# Minibinder design review: DUF2490 domain-containing protein

Target, a DUF2490 domain-containing protein from Bacteroidota: MRNILILSLLFTIVNSFAQTNPIPNWDNQLYIGNKITAGKNDWKFSGELQVRLKNSTKSLNYYFIEGVVSYLISKDWEIVPDFRFSIKPDKTEFRPGFGIVYKTMKNNFQFVNQLKWQTDFDTEGNSENAMRYAIFFNYMIHKKYIPNFVAGALYRWSDNDNFLQFVRFGPGLAFVFDVKHVLNINYLLSVKNYDGDWAWAGIPAIQLVININKDYKYAPAKYFNF

Starting binder: GIDLEALSEDERRDLRYQAQYEAFELLYEDEFNTERFMELLRIAIDVGDLNGELDDLETFFWMLGIWNKDEYSPEVKELFEEYERRKNR

This is the structural model for those sequences.
Amino acid sequence: MRNILILSLLFTIVNSFAQTNPIPNWDNQLYIGNKITAGKNDWKFSGELQVRLKNSTKSLNYYFIEGVVSYLISKDWEIVPDFRFSIKPDKTEFRPGFGIVYKTMKNNFQFVNQLKWQTDFDTEGNSENAMRYAIFFNYMIHKKYIPNFVAGALYRWSDNDNFLQFVRFGPGLAFVFDVKHVLNINYLLSVKNYDGDWAWAGIPAIQLVININKDYKYAPAKYFNF
Amino acid sequence: GIDLEALSEDERRDLRYQAQYEAFELLYEDEFNTERFMELLRIAIDVGDLNGELDDLETFFWMLGIWNKDEYSPEVKELFEEYERRKNR
């Protein structure tokens, strides 16, 4: 009963935001992803397929395949090279990236900090650099239900232009079914810069994570990247 | 029993990883197998101690201590205390 009540509350909150358009230049979007993770000792490997919908979920924004490699330096530190291939209606983007992760625990909370440098290349010959910072909060109160929160920002730069491109943040709940299967749901508020015009979006983000193996020297950071 | 001193450091570490993984699996079983759980925790502690890697178990015991605390038998709770004692030597 308590589990159903918690799920119902989260579903109601998500539906309330998704059903409204409270600010001019607002969109209701949807992220759906499936991530598979495996690893051993110092190394974790992940692959994800994610689809992103826009225009009140009526049209495809893009989808991507992402590969992530984590080297677990210590209980607190990871370095994380990754890459993402994004397929859009009219172009393809390739995004190599390199990140560092710092994680810490206090009481029932886990904090995960991620700083990542990336370069986006597209099939039209454009390239842009970016730096992103994200912080993830996990309230580790229960083995089956992990309330969480994410906040992040991405800053882009080129020769004569640098700017904050977006900020995203929102609460979530991870449903842990067993050691292998986790379903995470966040509701994200996104504010994105389009040449000085800020667009707002409400984004339910749903991710199924399948953990094939957990034979790690150090526990990997728990976070749901966006 | 397994003679842990006959194993290499790497072999002991692999045994610890397997023990930790199985311990997590037991948390999600319909009926909690306390005897097996204690056996796995003892393996993790003894290997960590012998390898000088007790600090590497901090996240493992932190998560187990939060998640199932009210359901653990006194014998299991004593193992959590034994870990802390050895870690803080």

Nothing was measured; all structures and outcomes here are computed predictions.

## The contact faces of helices 1 and 3

Round 1 introduced D14Q+Q18R+T59D, and the predicted interaction benefited. On binder helix 1, two marginal contacts became specific: Q14 hydrogen-bonded to target N41, and R18 formed a salt bridge with target D215. On helix 3, D59 kept threonine's contact with target M105, left A219 and paired with K103. Better polar matching probably helped, though no single change could be credited. This became the working design.

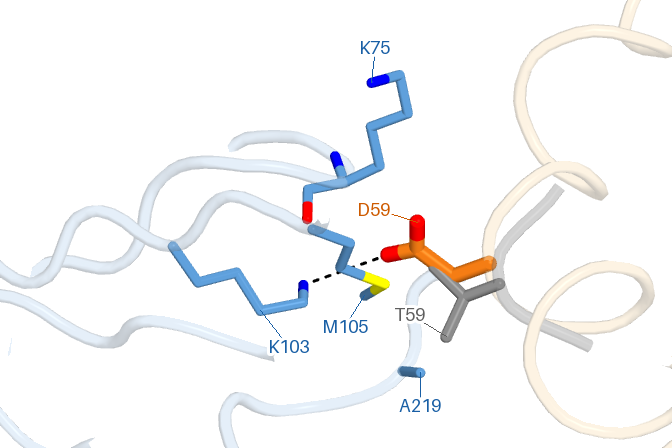
T59D beside target K103, M105 and A219, with the old side chain gray, the new one orange and target residues blue. Here and below, any dashes link polar atoms that lie close in one sampled model; the text counts only contacts that most of the models share.

Round 2 tried F37M+M63L+I66F, and the model suggested essentially unchanged binding. Position 37, on helix 2, stayed outside the interface. On helix 3, L63 traded target M140 for K222, while the larger F66 reached beyond N108 to M140 and I141. Binder W67 lost its hydrogen bond to the target's M140 backbone, so gains and losses may have cancelled. The changes were not kept.

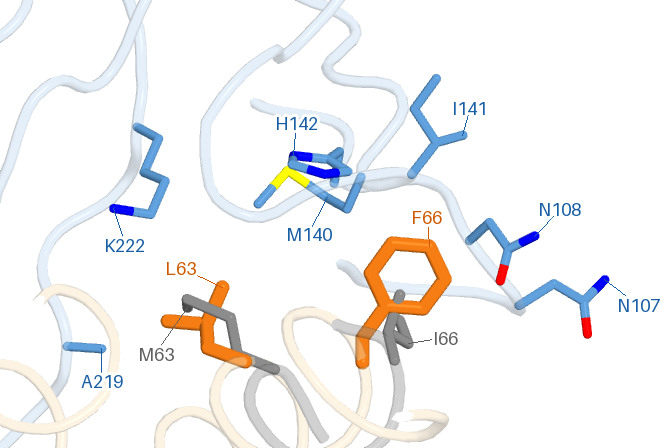
M63L+I66F near target N108, M140, I141 and K222.

With Q14Y+Y17E+D59M in round 3, predicted binding appeared greatly diminished. The variant could not be placed reliably, so its contacts were unknown. The changes removed the partners of target N41 and K103, along with an aromatic ring that had rested against N41 and D215 through K217. Any of these losses could have mattered.

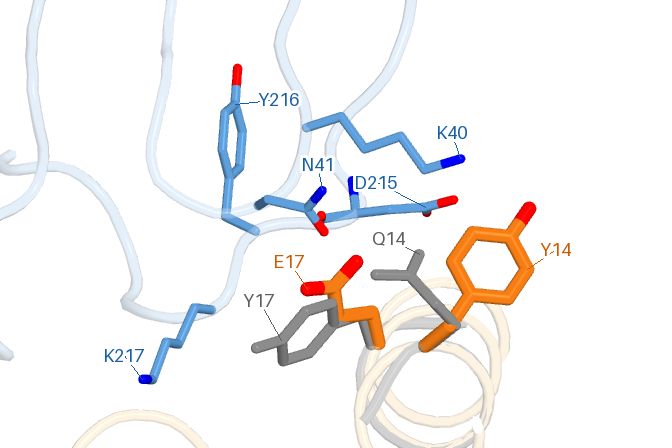
Q14Y+Y17E overlaid on the working design's pose, near target N41, D215, Y216 and K217.

Round 4 made W62F+W67F+N68D, and the modeled interaction suffered badly. Both helix 3 tryptophans had hydrogen-bonded to the target backbone, W62 at N107 and W67 at M140 and H142. Phenylalanine lacks the indole NH, and the smaller rings lost those bonds and covered less of the target. Binder D59 also lost its contacts. A new salt bridge from loop residue D68 to target K143 evidently did not compensate.

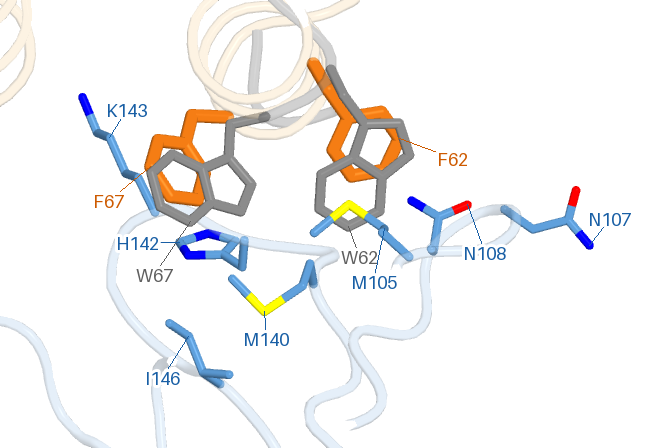
W62F+W67F beside target M105, N107, M140, H142 and K143.

Round 5 tested Y21V+L27F+D56F, which loosened binding in the model. Binder Y21 had lain against target V179 and K214, whereas the short valine only grazed V179. F27 added contact with target K143, and F56 with K217, but binder Q14 and Y17 both lost target N41. The added rings apparently could not offset a poorer fit along helix 1.

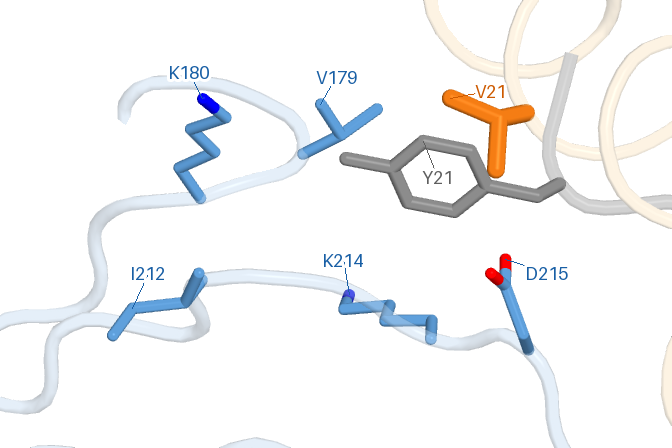
Y21V near target V179 and K214.

With Q14E+M63V+I66Q in round 6, computed binding fell sharply. E14 exchanged the hydrogen bond to target N41 for a salt bridge with K40. On helix 3, the shorter V63 and polar Q66 only brushed target M140 and N108, where their predecessors had sat snugly, and binder W67 lost its bond to the M140 backbone. Thinner nonpolar contact was one plausible cause.

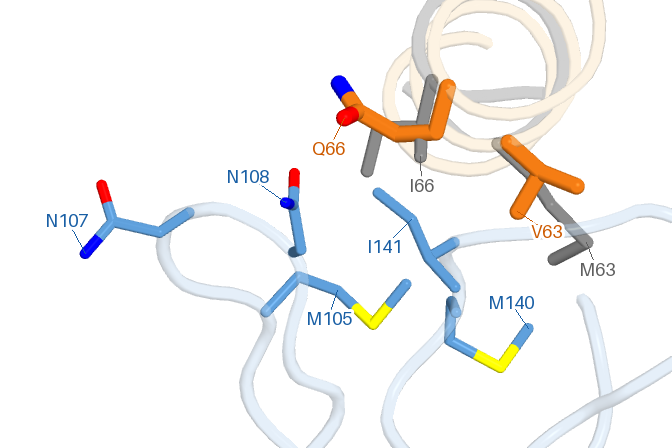
M63V+I66Q beside target M105, N108, M140 and I141.

## Around target D215 and the M140 to K143 loop

Round 7 brought R16Q+R18N+E58W, and the predicted interaction suffered heavily. Binder R16 had been peripheral, but R18 and E58 had formed salt bridges with target D215 and K75, which neutral replacements could not retain. Binder W67 also lost its backbone hydrogen bonds, suggesting that the disturbance spread beyond the charge pairs.

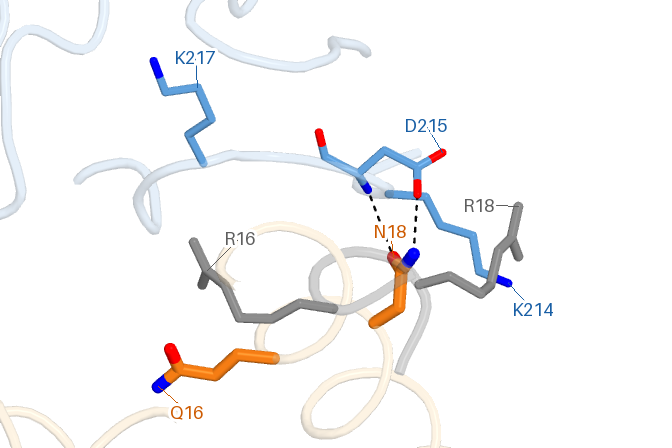
R16Q+R18N near target K214, D215 and K217.

Round 8 combined R18Y+Y21D+W67Y, and the model pointed to much looser binding. No dependable arrangement emerged to explain it. The working design had used these positions for the salt bridge to target D215, aromatic contact with V179 and K214, and hydrogen bonds to the M140 and H142 backbone, so separate footholds were altered together.

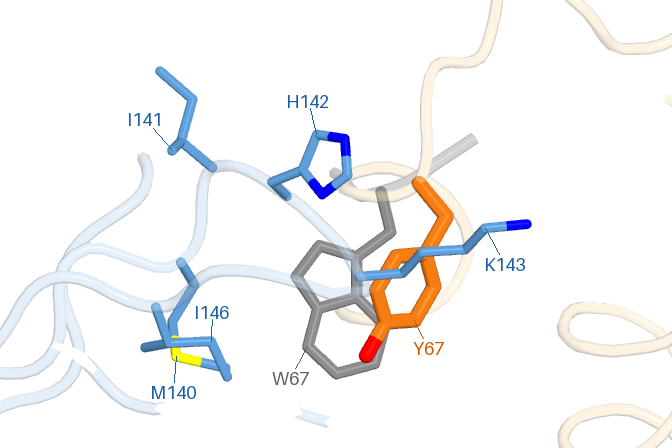
W67Y beside target M140, H142 and K143.

With R18Y+D55E+W67Y in round 9, predicted binding appeared diminished. Y18 found no lasting partner in place of target D215, and E55, like D55, only skimmed K75. Y67 still lay against target M140, H142 and K143, but without tryptophan's hydrogen bonds. Round 8 shared both tyrosines and fared worse, suggesting that aspartate at binder position 21 had carried its own cost.

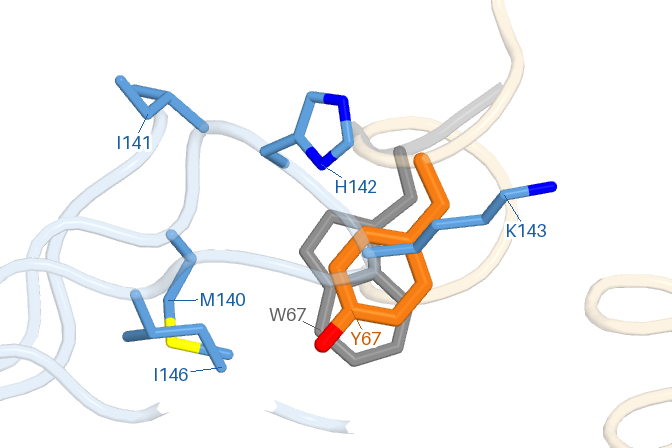
W67Y with target M140 through K143 and I146.

Round 10 made R16Y+R18H+W67R, and the computed interaction suffered severely. The binder's placement was too uncertain to read contacts from. Histidine, shorter and mostly neutral, would be a poor substitute for arginine opposite target D215, and R67 would put positive charge near target K143, though both explanations remained inferences.

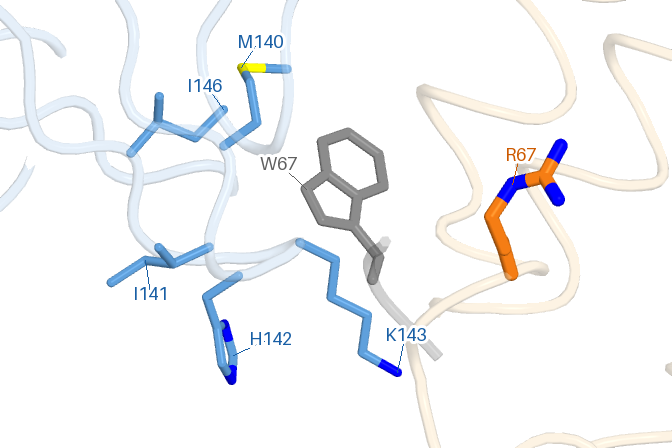
W67R overlaid on the working design's pose, near target M140, H142 and K143.

## Helix 3 against target M105, N108 and M140

Round 11 tried M38K+W62F+M63L, and the modeled complex suggested tighter binding. K38, on helix 2, made no stable target contact. F62 gave up tryptophan's backbone hydrogen bond and settled against target N107 and N108, while L63 touched M105 and N108 as well as M140. The binder shifted: D10 gained a salt bridge with target K217, and R13 no longer held its like charge close to that lysine.

W62F and M63L had each appeared in a rejected variant, so they may have suited each other, but neither their effects nor that of M38K was isolated. This replaced the round 1 variant as the working design.

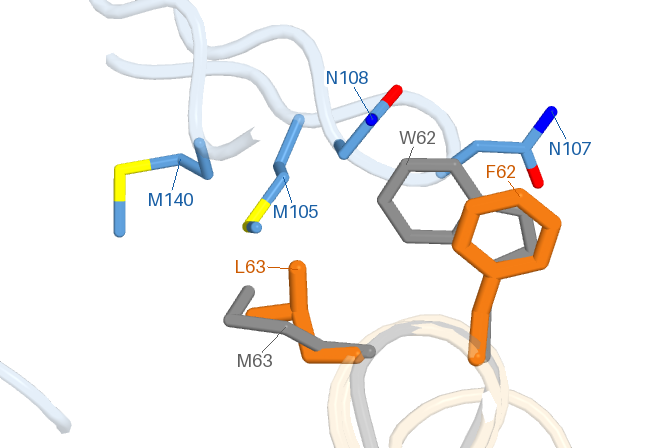
W62F+M63L near target M105, N107, N108 and M140, with the old binder laid onto the new pose.

With E5D+R42Q+I66F in round 12, predicted binding appeared about the same. Binder positions 5, in a loop, and 42, on helix 2, remained clear of the target. F66 exchanged target N108 for I141, seemingly an even trade, and the working design stood.

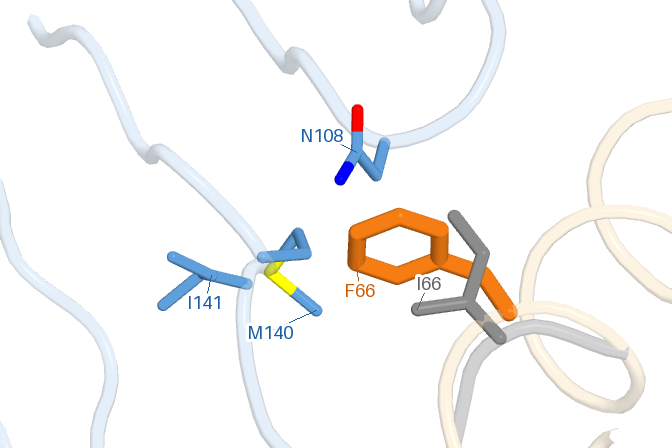
I66F beside target N108, M140 and I141.

## Helix 1 along target K214 to P220, with contacts on helix 3

Round 13 introduced Q14R+Y17G+Y21F, and the modeled interaction suffered. R14 touched target N41 and K217 but lacked glutamine's hydrogen bonds to N41 and the D215 backbone. G17 surrendered tyrosine's broad contact with target K214, Y216, A219 and P220, and glycine also tends to destabilize helices. F21 retained target V179 and K214 and added N213, making it the least likely cause.

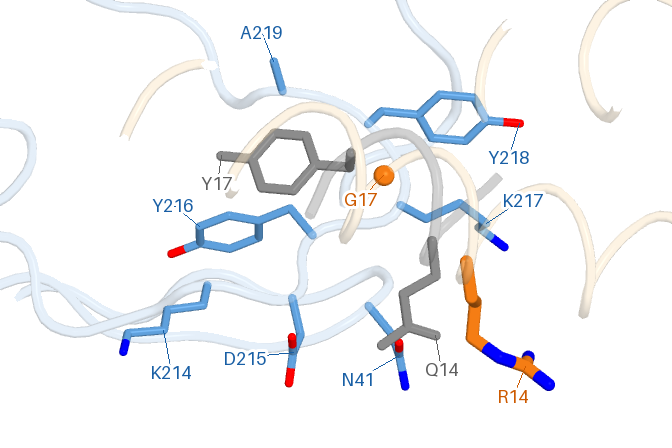
Q14R+Y17G near target N41 and K214 through A219.

Round 14 tested Q14D+R18E+W67V, and the model indicated far looser binding. The new acids lost the bonds to target N41 and D215, and that aspartate may have repelled them. V67 held target K143, partly through a bond between backbones, but no longer reached M140 or H142. The salt bridge from binder D10 to target K217 also disappeared.

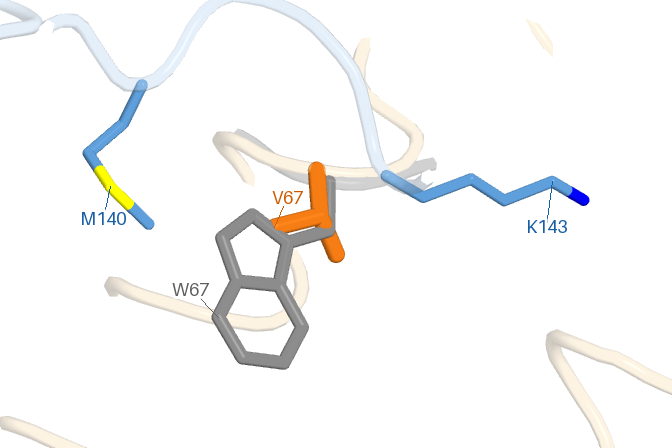
W67V near target M140 and K143, with the old binder laid onto the new pose.

With Q14S+E25P+D59E in round 15, predicted binding appeared much diminished, and no trustworthy complex was obtained. Besides Q14's hydrogen bonds, the changes put at risk E25's salt bridge with target K214 and D59's bond to the target's N107 backbone. Proline may also have distorted helix 1.

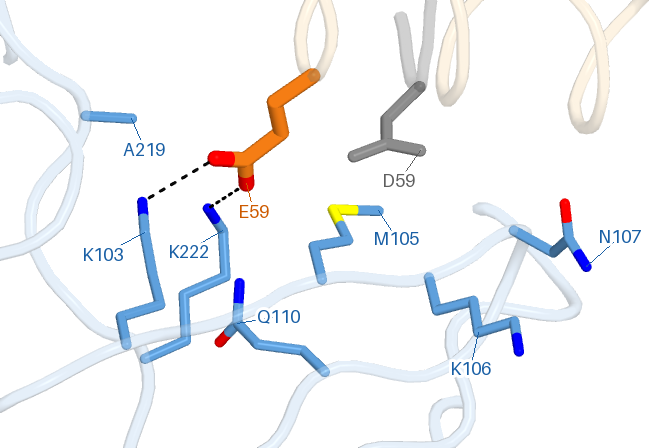
D59E near target K103, M105 and N107.

## The whole interface

The best design came from round 11 and carried D14Q+Q18R+M38K+T59D+W62F+M63L. It was predicted to bind far better than the starting binder.

Its sequence: GIDLEALSEDERRQLRYRAQYEAFELLYEDEFNTERFKELLRIAIDVGDLNGELDDLEDFFFLLGIWNKDEYSPEVKELFEEYERRKNR

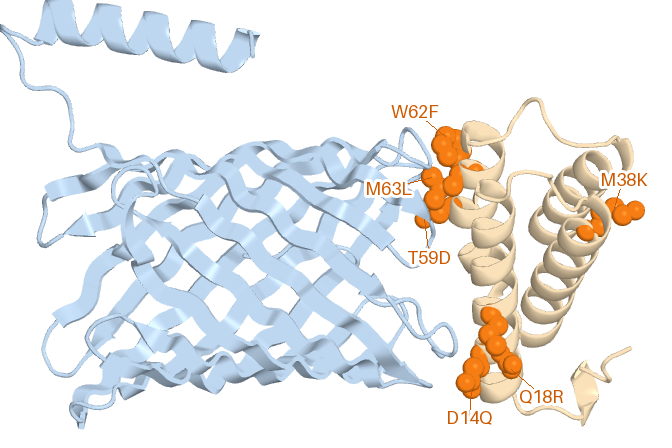
The final complex, with the target pale blue, the binder pale orange and side chains that differ from the start as orange spheres.

On binder helix 1, the predictions favored matched polar partners: D10 for target K217, Q14 for N41 and the D215 backbone, R18 for D215, and E25 for K214. They also favored aromatic rings at 17 and 21, lying along the target's K214 to P220 loop and V179. Binder Y28, never varied, spanned target K143 and the patch around V176 and V179.

On helix 3, they favored aspartate at 59, phenylalanine at 62 together with leucine at 63, and a nonpolar side chain at 66, collectively facing target M105, N107, N108 and M140. Tryptophan at 67 supplied both a broad surface and a hydrogen bond to the target backbone.

The predictions argued against replacing binder Q14, R18 or W67, removing the rings at 17 or 21, or putting proline in helix 1. Every such variant lost ground, while those with extra bulk at 66 gained nothing. Because changes always came in groups, these preferences were inferred from combinations.